# A minibinder on the ribosomal silencing factor RsfS

The binder covered a mixed surface on its target: hydrophobic side chains projecting from β-strands, a neighbouring helical stretch rich in tyrosine, and loops carrying charged groups and exposed backbone. The target was the ribosomal silencing factor RsfS from an unclassified member of the Planctomycetota.

Target sequence: MEAKTLAATLARWCQDKKAEEVAVYRVAERLGVADYFVLVTGLNRNHVRALENELHVRAKALGERHQPLEGQELHWWVVMDFSDVVVHLLQPEARAYYDLDRLYHECPRLDWESLPSADDLHAAEA

The starting minibinder had 69 residues: MKSNFERGKELLEEYNPELAEVFAKNPDPETIPPITKFLKESDLSEDDIDLIKDFAILQLIFERRARAQ

All structures were modelled, and computation rather than experiment decided whether a substitution strengthened binding, weakened it or left it alone. Each candidate was built on the best design so far, the incumbent, and compared with it.

The binder's fourth helix lay across the strands and reached the loops, while its third helix met target W76, W77, Y97 and Y98. Below, "position" always refers to the binder.

## The fourth helix over the strands

The first candidate changed I to K at position 61, where the isoleucine sat against target V33, F37 and V86. The resulting complex was predicted to be far looser than with the incumbent, the starting design. The variant could not be placed reliably on the target. Presumably a charged amine was too costly to bury among those nonpolar side chains.

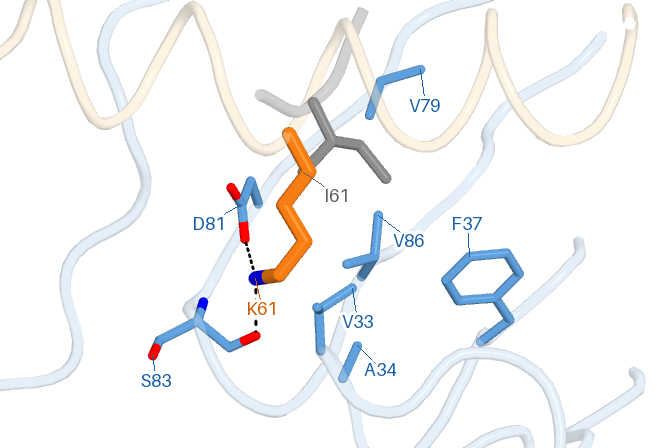
I to K at position 61, with the old side chain in gray, the new one in orange and target residues, including V33, F37 and V86, in blue. In every panel, a dashed line is a polar contact in that particular model; the text counts only contacts that most of the models share.

One turn along came R to L at position 65. The arginine formed a salt bridge with target D81, hydrogen-bonded to the backbone of V33 and S83, and leaned on Q67. Under this substitution, computed binding was worse. Again the binding geometry was uncertain, but leucine cannot make any of those polar interactions, and their loss was the likely cause.

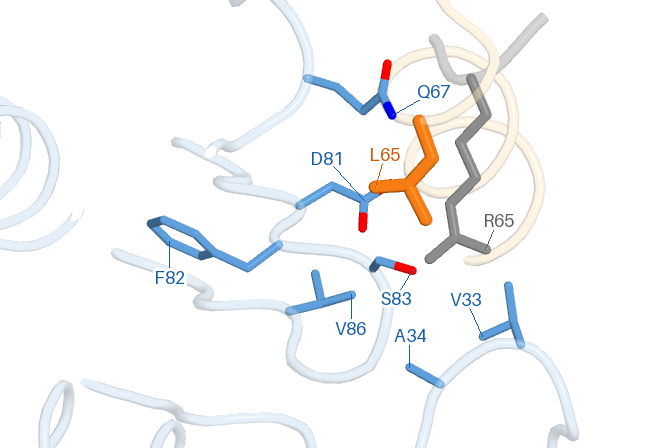
R to L at position 65, with the variant laid onto the earlier design's pose near target V33, Q67, D81 and S83.

## The flanks and the tyrosine patch

L to D at position 39 altered a third-helix residue that only grazed target Y97. The prediction made it a wash. The aspartate found no lasting partner on the target. Elsewhere, binder E30 gained a hydrogen bond to the backbone of target H75, while binder E46 lost its salt bridge to target R102, among other shifts that may have cancelled out.

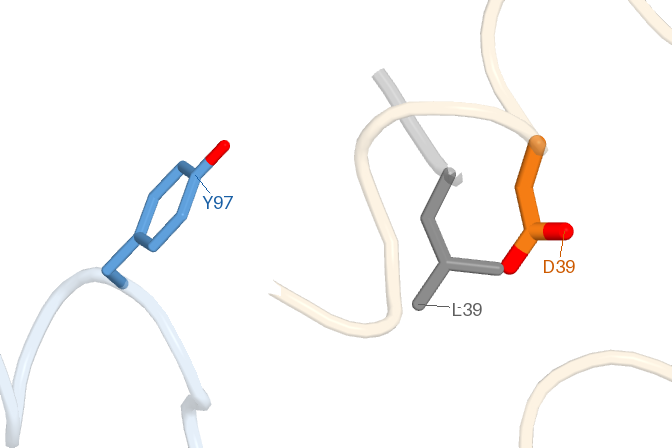
L to D at position 39, beside target Y97.

Near the binder's C-terminus, R to Y at position 67 replaced an arginine that was paired with target E70. In predicted binding, the variant was essentially unchanged. The tyrosine only brushed E70, and binder R64 lost its hydrogen bond to that residue's backbone. The salt bridge appeared dispensable here, perhaps offset by new contacts from binder K53, D54 and I57.

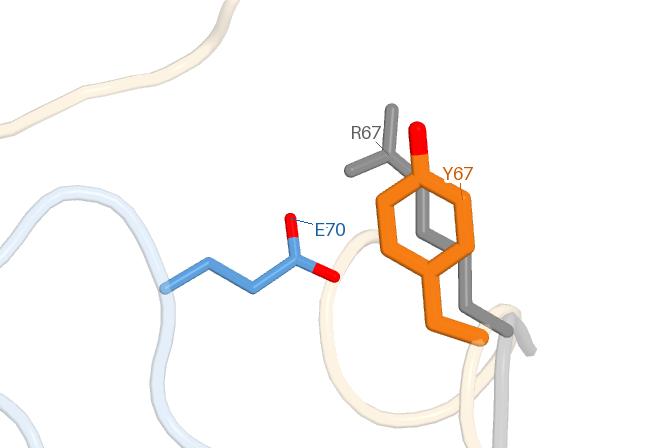
R to Y at position 67, beside target E70.

I to T at position 32 put a small polar side chain where isoleucine had rested on target W77 and Y98. With it in place, modelled binding was about the same as for the incumbent. The threonine gave up W77 but stayed against Y98 and hydrogen-bonded to it, apparently an even trade.

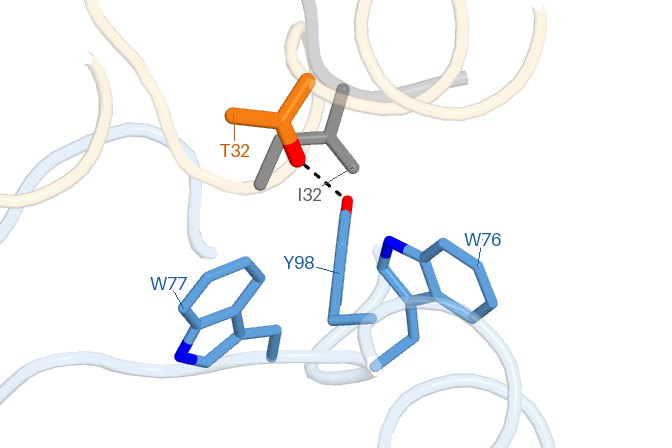
I to T at position 32, with target W76, W77 and Y98.

Next was K to I at position 53. The lysine hydrogen-bonded to the backbone of target Y97 and Y98 and lay against Y98 and L103, with its charge close to that of target R102. In the model, the variant looked like neither a better nor a worse binder than the incumbent. The isoleucine made only glancing contact with Y98 and L103. Relief from repulsion between the positive charges may have paid for the lost interactions.

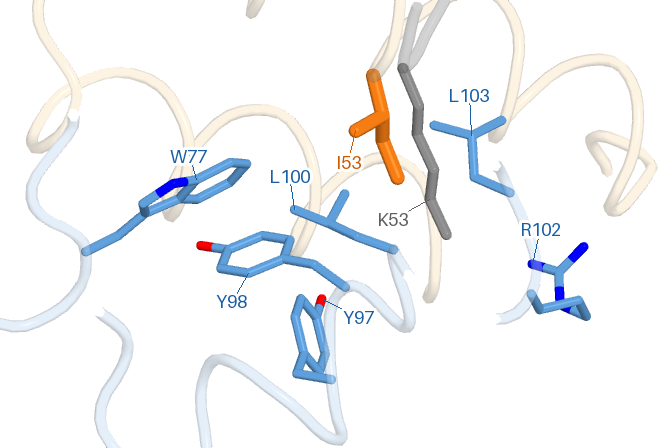
K to I at position 53, with target Y97, Y98, R102 and L103.

## The glycine loop and the hydrophobic strand surface

L to E at position 58 introduced a charge where leucine lay against target L31 and V33. This complex was predicted to be tighter than with the incumbent, and the candidate replaced the starting design. The glutamate kept both contacts and added a hydrogen bond to the backbone of target G32. It probably suited this loop because its methylene groups could cover the nonpolar side chains while its carboxylate accepted a bond from an exposed amide.

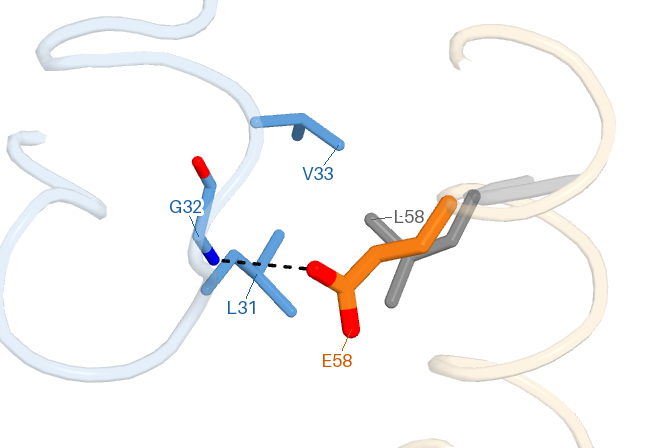
L to E at position 58, with target L31, G32 and V33.

On that background came P to L at position 29, in the third helix. The proline touched target W77, and its backbone hydrogen-bonded to target Y98. Under this substitution, predicted binding was far better, and the leucine was carried forward alongside E58. It kept W77 and also reached target V79, so fuller coverage of the hydrophobic strand surface was the likely benefit. Binder E58 also gained a bond to the backbone of target V33, while binder R64 lost its bond to that of V79.

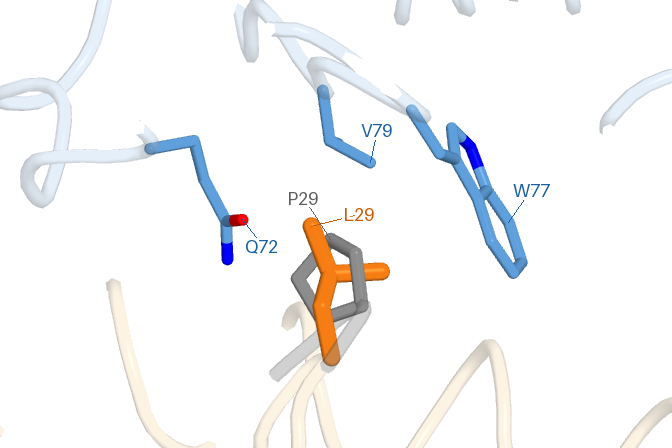
P to L at position 29, with target Q72, W77 and V79.

One candidate combined P to M at position 33 with I to Y at position 61. The proline only skimmed target Y97 and Y98, whereas the isoleucine was seated among target V33, F37 and V86. The pair was likely a large setback. The methionine made only faint contacts. The tyrosine kept the isoleucine's partners, added target V79 and hydrogen-bonded to target H88, but binder E58 lost its bond to V33 and binder R65 came away from target Q67. The larger ring may have crowded the site despite its extra contacts, although the effects of the substitutions were not separated.

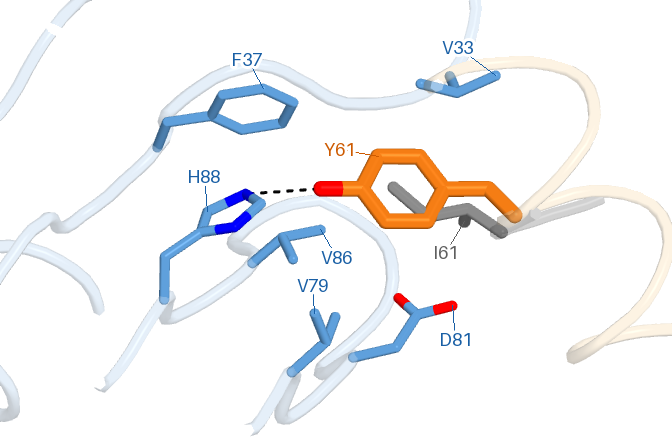
I to Y at position 61, with target V33, F37, V79, V86 and H88.

E to Y at position 58 replaced the glutamate that lay along target L31 and V33 and bonded to the backbone of G32 and V33. In computed binding, the variant was severely impaired. The tyrosine kept only the nonpolar contact with V33, and other interactions lapsed, including the hydrogen bond from binder D54 to target Y104. A bulky ring apparently could not engage the loop backbone as the carboxylate had.

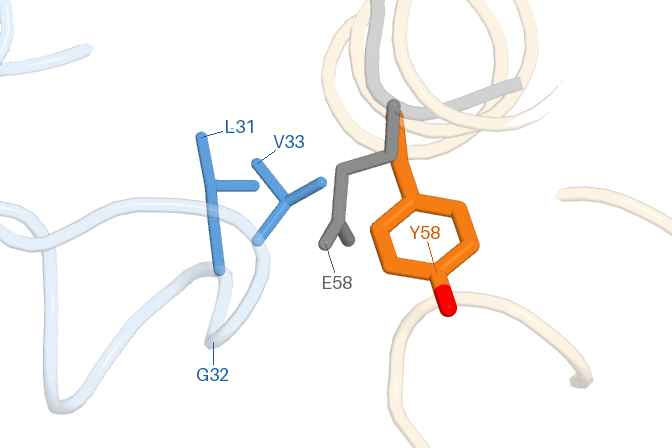
E to Y at position 58, with target L31, G32 and V33.

## Around the rim

F to D at position 62 swapped an aromatic ring resting on target V33 for a short acid. With the aspartate in place, expected binding was about the same as for the incumbent. Little contact with V33 remained, and binder E58 lost its bond to that residue's backbone. The ring had seemingly contributed little net binding.

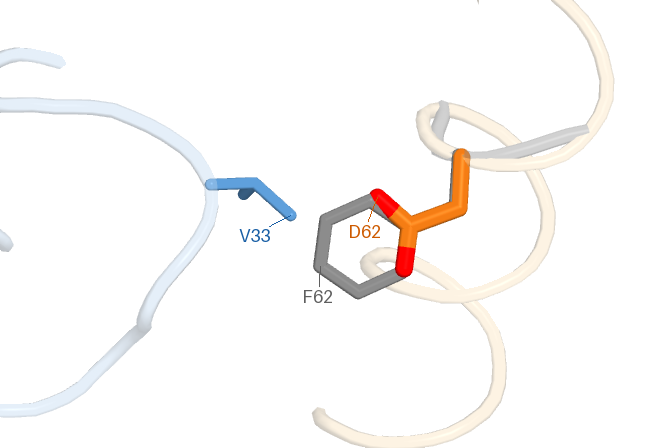
F to D at position 62, beside target V33.

A to E at position 68 lengthened a residue that sat against target P68. The modelled variant looked like a worse binder than the incumbent. The glutamate still touched target P68 and reached Q67 as well, so the contacts did not explain the result. One possibility was the cost of partly desolvating a carboxylate without giving it a partner.

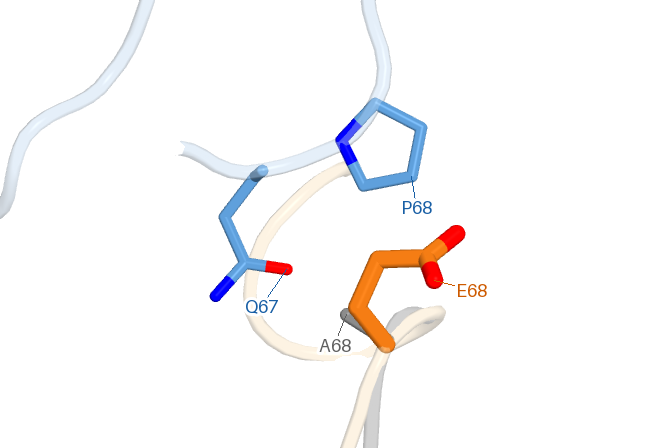
A to E at position 68, with target Q67 and P68.

L to F at position 29 enlarged the side chain covering target W77 and V79. The complex was likely no different in strength from the incumbent's, and leucine stayed. The phenylalanine held both contacts and added target Q72, while binder I32 left target Y98 and binder R67 lost its salt bridge. Either large hydrophobic residue seemed sufficient to span W77 and V79.

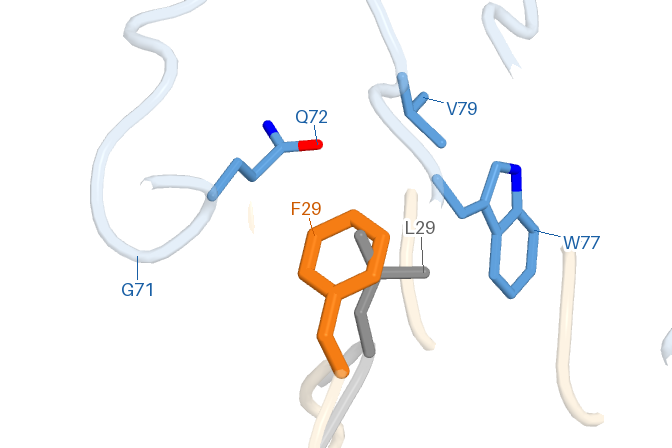
L to F at position 29, with target Q72, W77 and V79.

R to N at position 67 again replaced the arginine paired with target E70. Under this substitution, predicted binding was worse. The asparagine made no persistent contact with the target. Since tyrosine had been tolerated here in the starting design, the lost charge was probably not the whole explanation. Tyrosine had stayed within reach of E70 and come with gains elsewhere, whereas the short asparagine brought no such compensation.

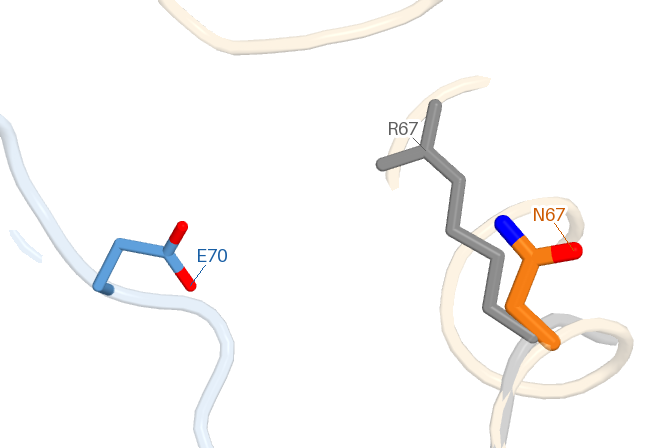
R to N at position 67, beside target E70.

In the third helix, K to P at position 40 replaced a lysine that lay against target Y97 and hydrogen-bonded to its backbone. This was predicted to be a major setback. The new proline did not hold on to the target, and binder T36 lost its packing against target Y97 and Y98, which binder P33 now touched instead. Proline lacks the amide hydrogen that a helix needs, so it probably distorted this segment in addition to removing the lysine's interactions.

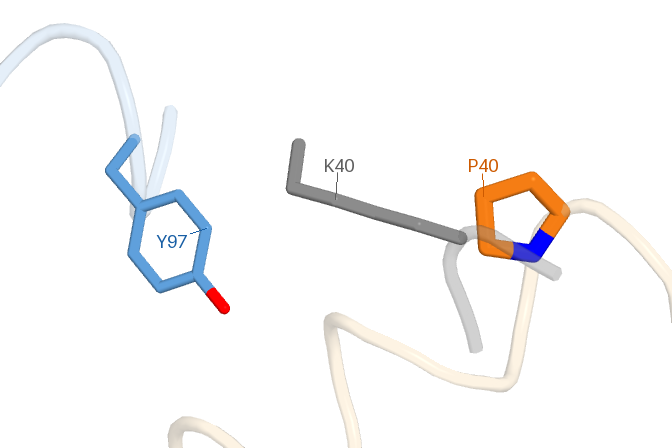
K to P at position 40, beside target Y97.

## Aromatic and loop contacts on both helices

Another candidate paired P to M at position 33 with F to I at position 62. The proline lay at the fringe of target Y97 and Y98, and the phenylalanine rested on target V33. Predicted binding was improved, and this double variant became the incumbent. The methionine remained only lightly engaged with the tyrosines, and the isoleucine kept V33. Binder I32 loosened from target W77 and Y98, and binder E58 lost its bond to the V33 backbone. The contacts offered no clear reason for the gain, and neither substitution was tested alone, so the credit belonged to the pair.

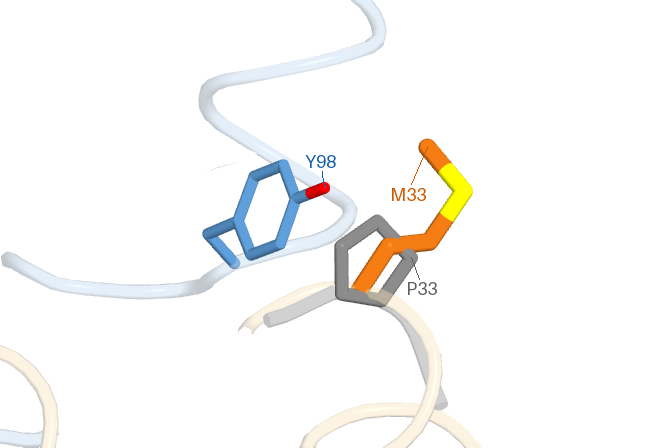
P to M at position 33, beside target Y98.

R to Y at position 65 replaced the arginine that still linked target D81, Q67 and the backbone of V33 and S83. With tyrosine in place, computed binding was far weaker than for the incumbent. The ring lay against target V79 and D81 without the arginine's polar bonds, and the binder shifted on the target, its D50 and K53 leaving target L103. Together with the leucine result, this suggested that the guanidinium network helped fix the binder's orientation.

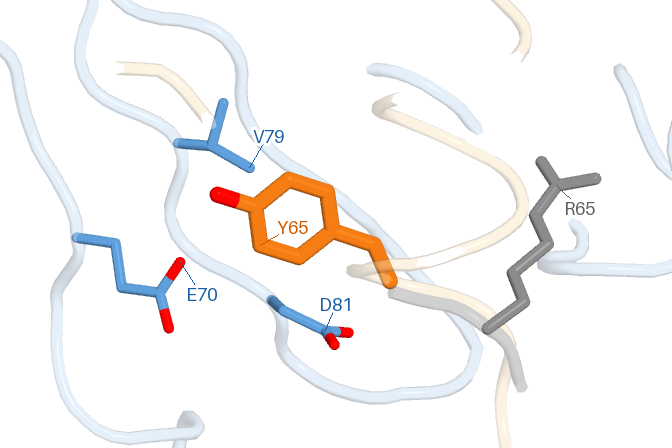
R to Y at position 65, with the old binder laid onto the new pose near target E70, V79 and D81.

I to L at position 32 moved the branch point of a side chain that by then only brushed target W77 and Y98. In the prediction, the variant looked like a worse binder than the incumbent. The leucine settled against W77, but binder L29 lost target V79 and binder R65 lost target Q67. Threonine, which is β-branched like isoleucine, had been tolerated in the starting design, so leucine's different shape may have disturbed the seating of nearby L29.

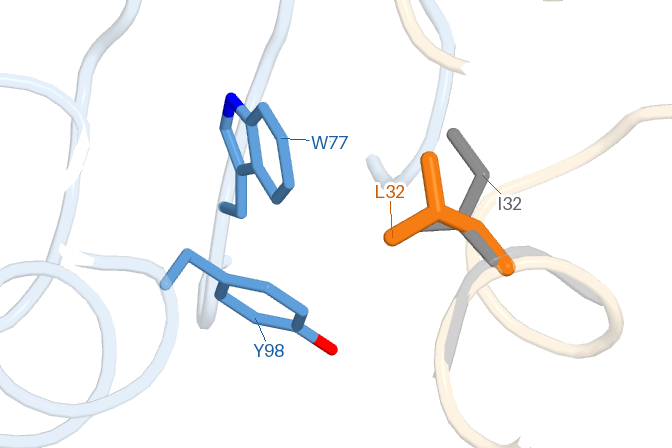
I to L at position 32, with target W77 and Y98.

## The interface as a whole

The best design carried P to L at position 29, P to M at position 33, L to E at position 58 and F to I at position 62. It was predicted to bind far better than the starting design, and its interface was modelled with confidence.

Final sequence: MKSNFERGKELLEEYNPELAEVFAKNPDLETIMPITKFLKESDLSEDDIDLIKDFAIEQLIIERRARAQ

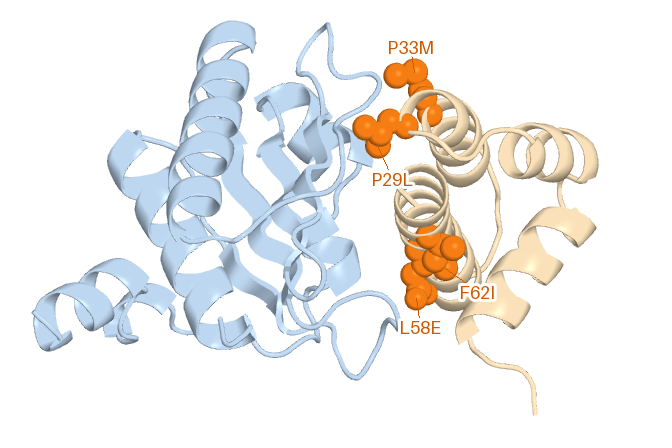
The final complex, with the target in pale blue, the binder in pale orange and the side chains that differ from the start as orange spheres.

The predictions favored a binder that covered the target's strands with well-fitted hydrophobic side chains: isoleucine at position 61 against V33, F37 and V86, and leucine or phenylalanine at position 29 across W77 and V79. At the target's loops they favored polar groups able to reach the backbone, namely glutamate at position 58 for G32, and arginine at position 65 for V33 and S83 along with the D81 side chain. Binder D50 and D54 kept salt bridges to target R102 and R30, respectively, but were never varied.

At the edges, the predictions supported lysine at position 40, alanine at position 68, arginine or tyrosine at position 67, a β-branched residue at position 32, and methionine at position 33 together with isoleucine at position 62. Positions 39, 53 and 62 each tolerated a sharp change of chemistry. The choices most clearly disfavored were a positive charge, and possibly a large ring, at position 61, tyrosine at position 58, loss of the arginine at position 65, and proline in the helix at position 40.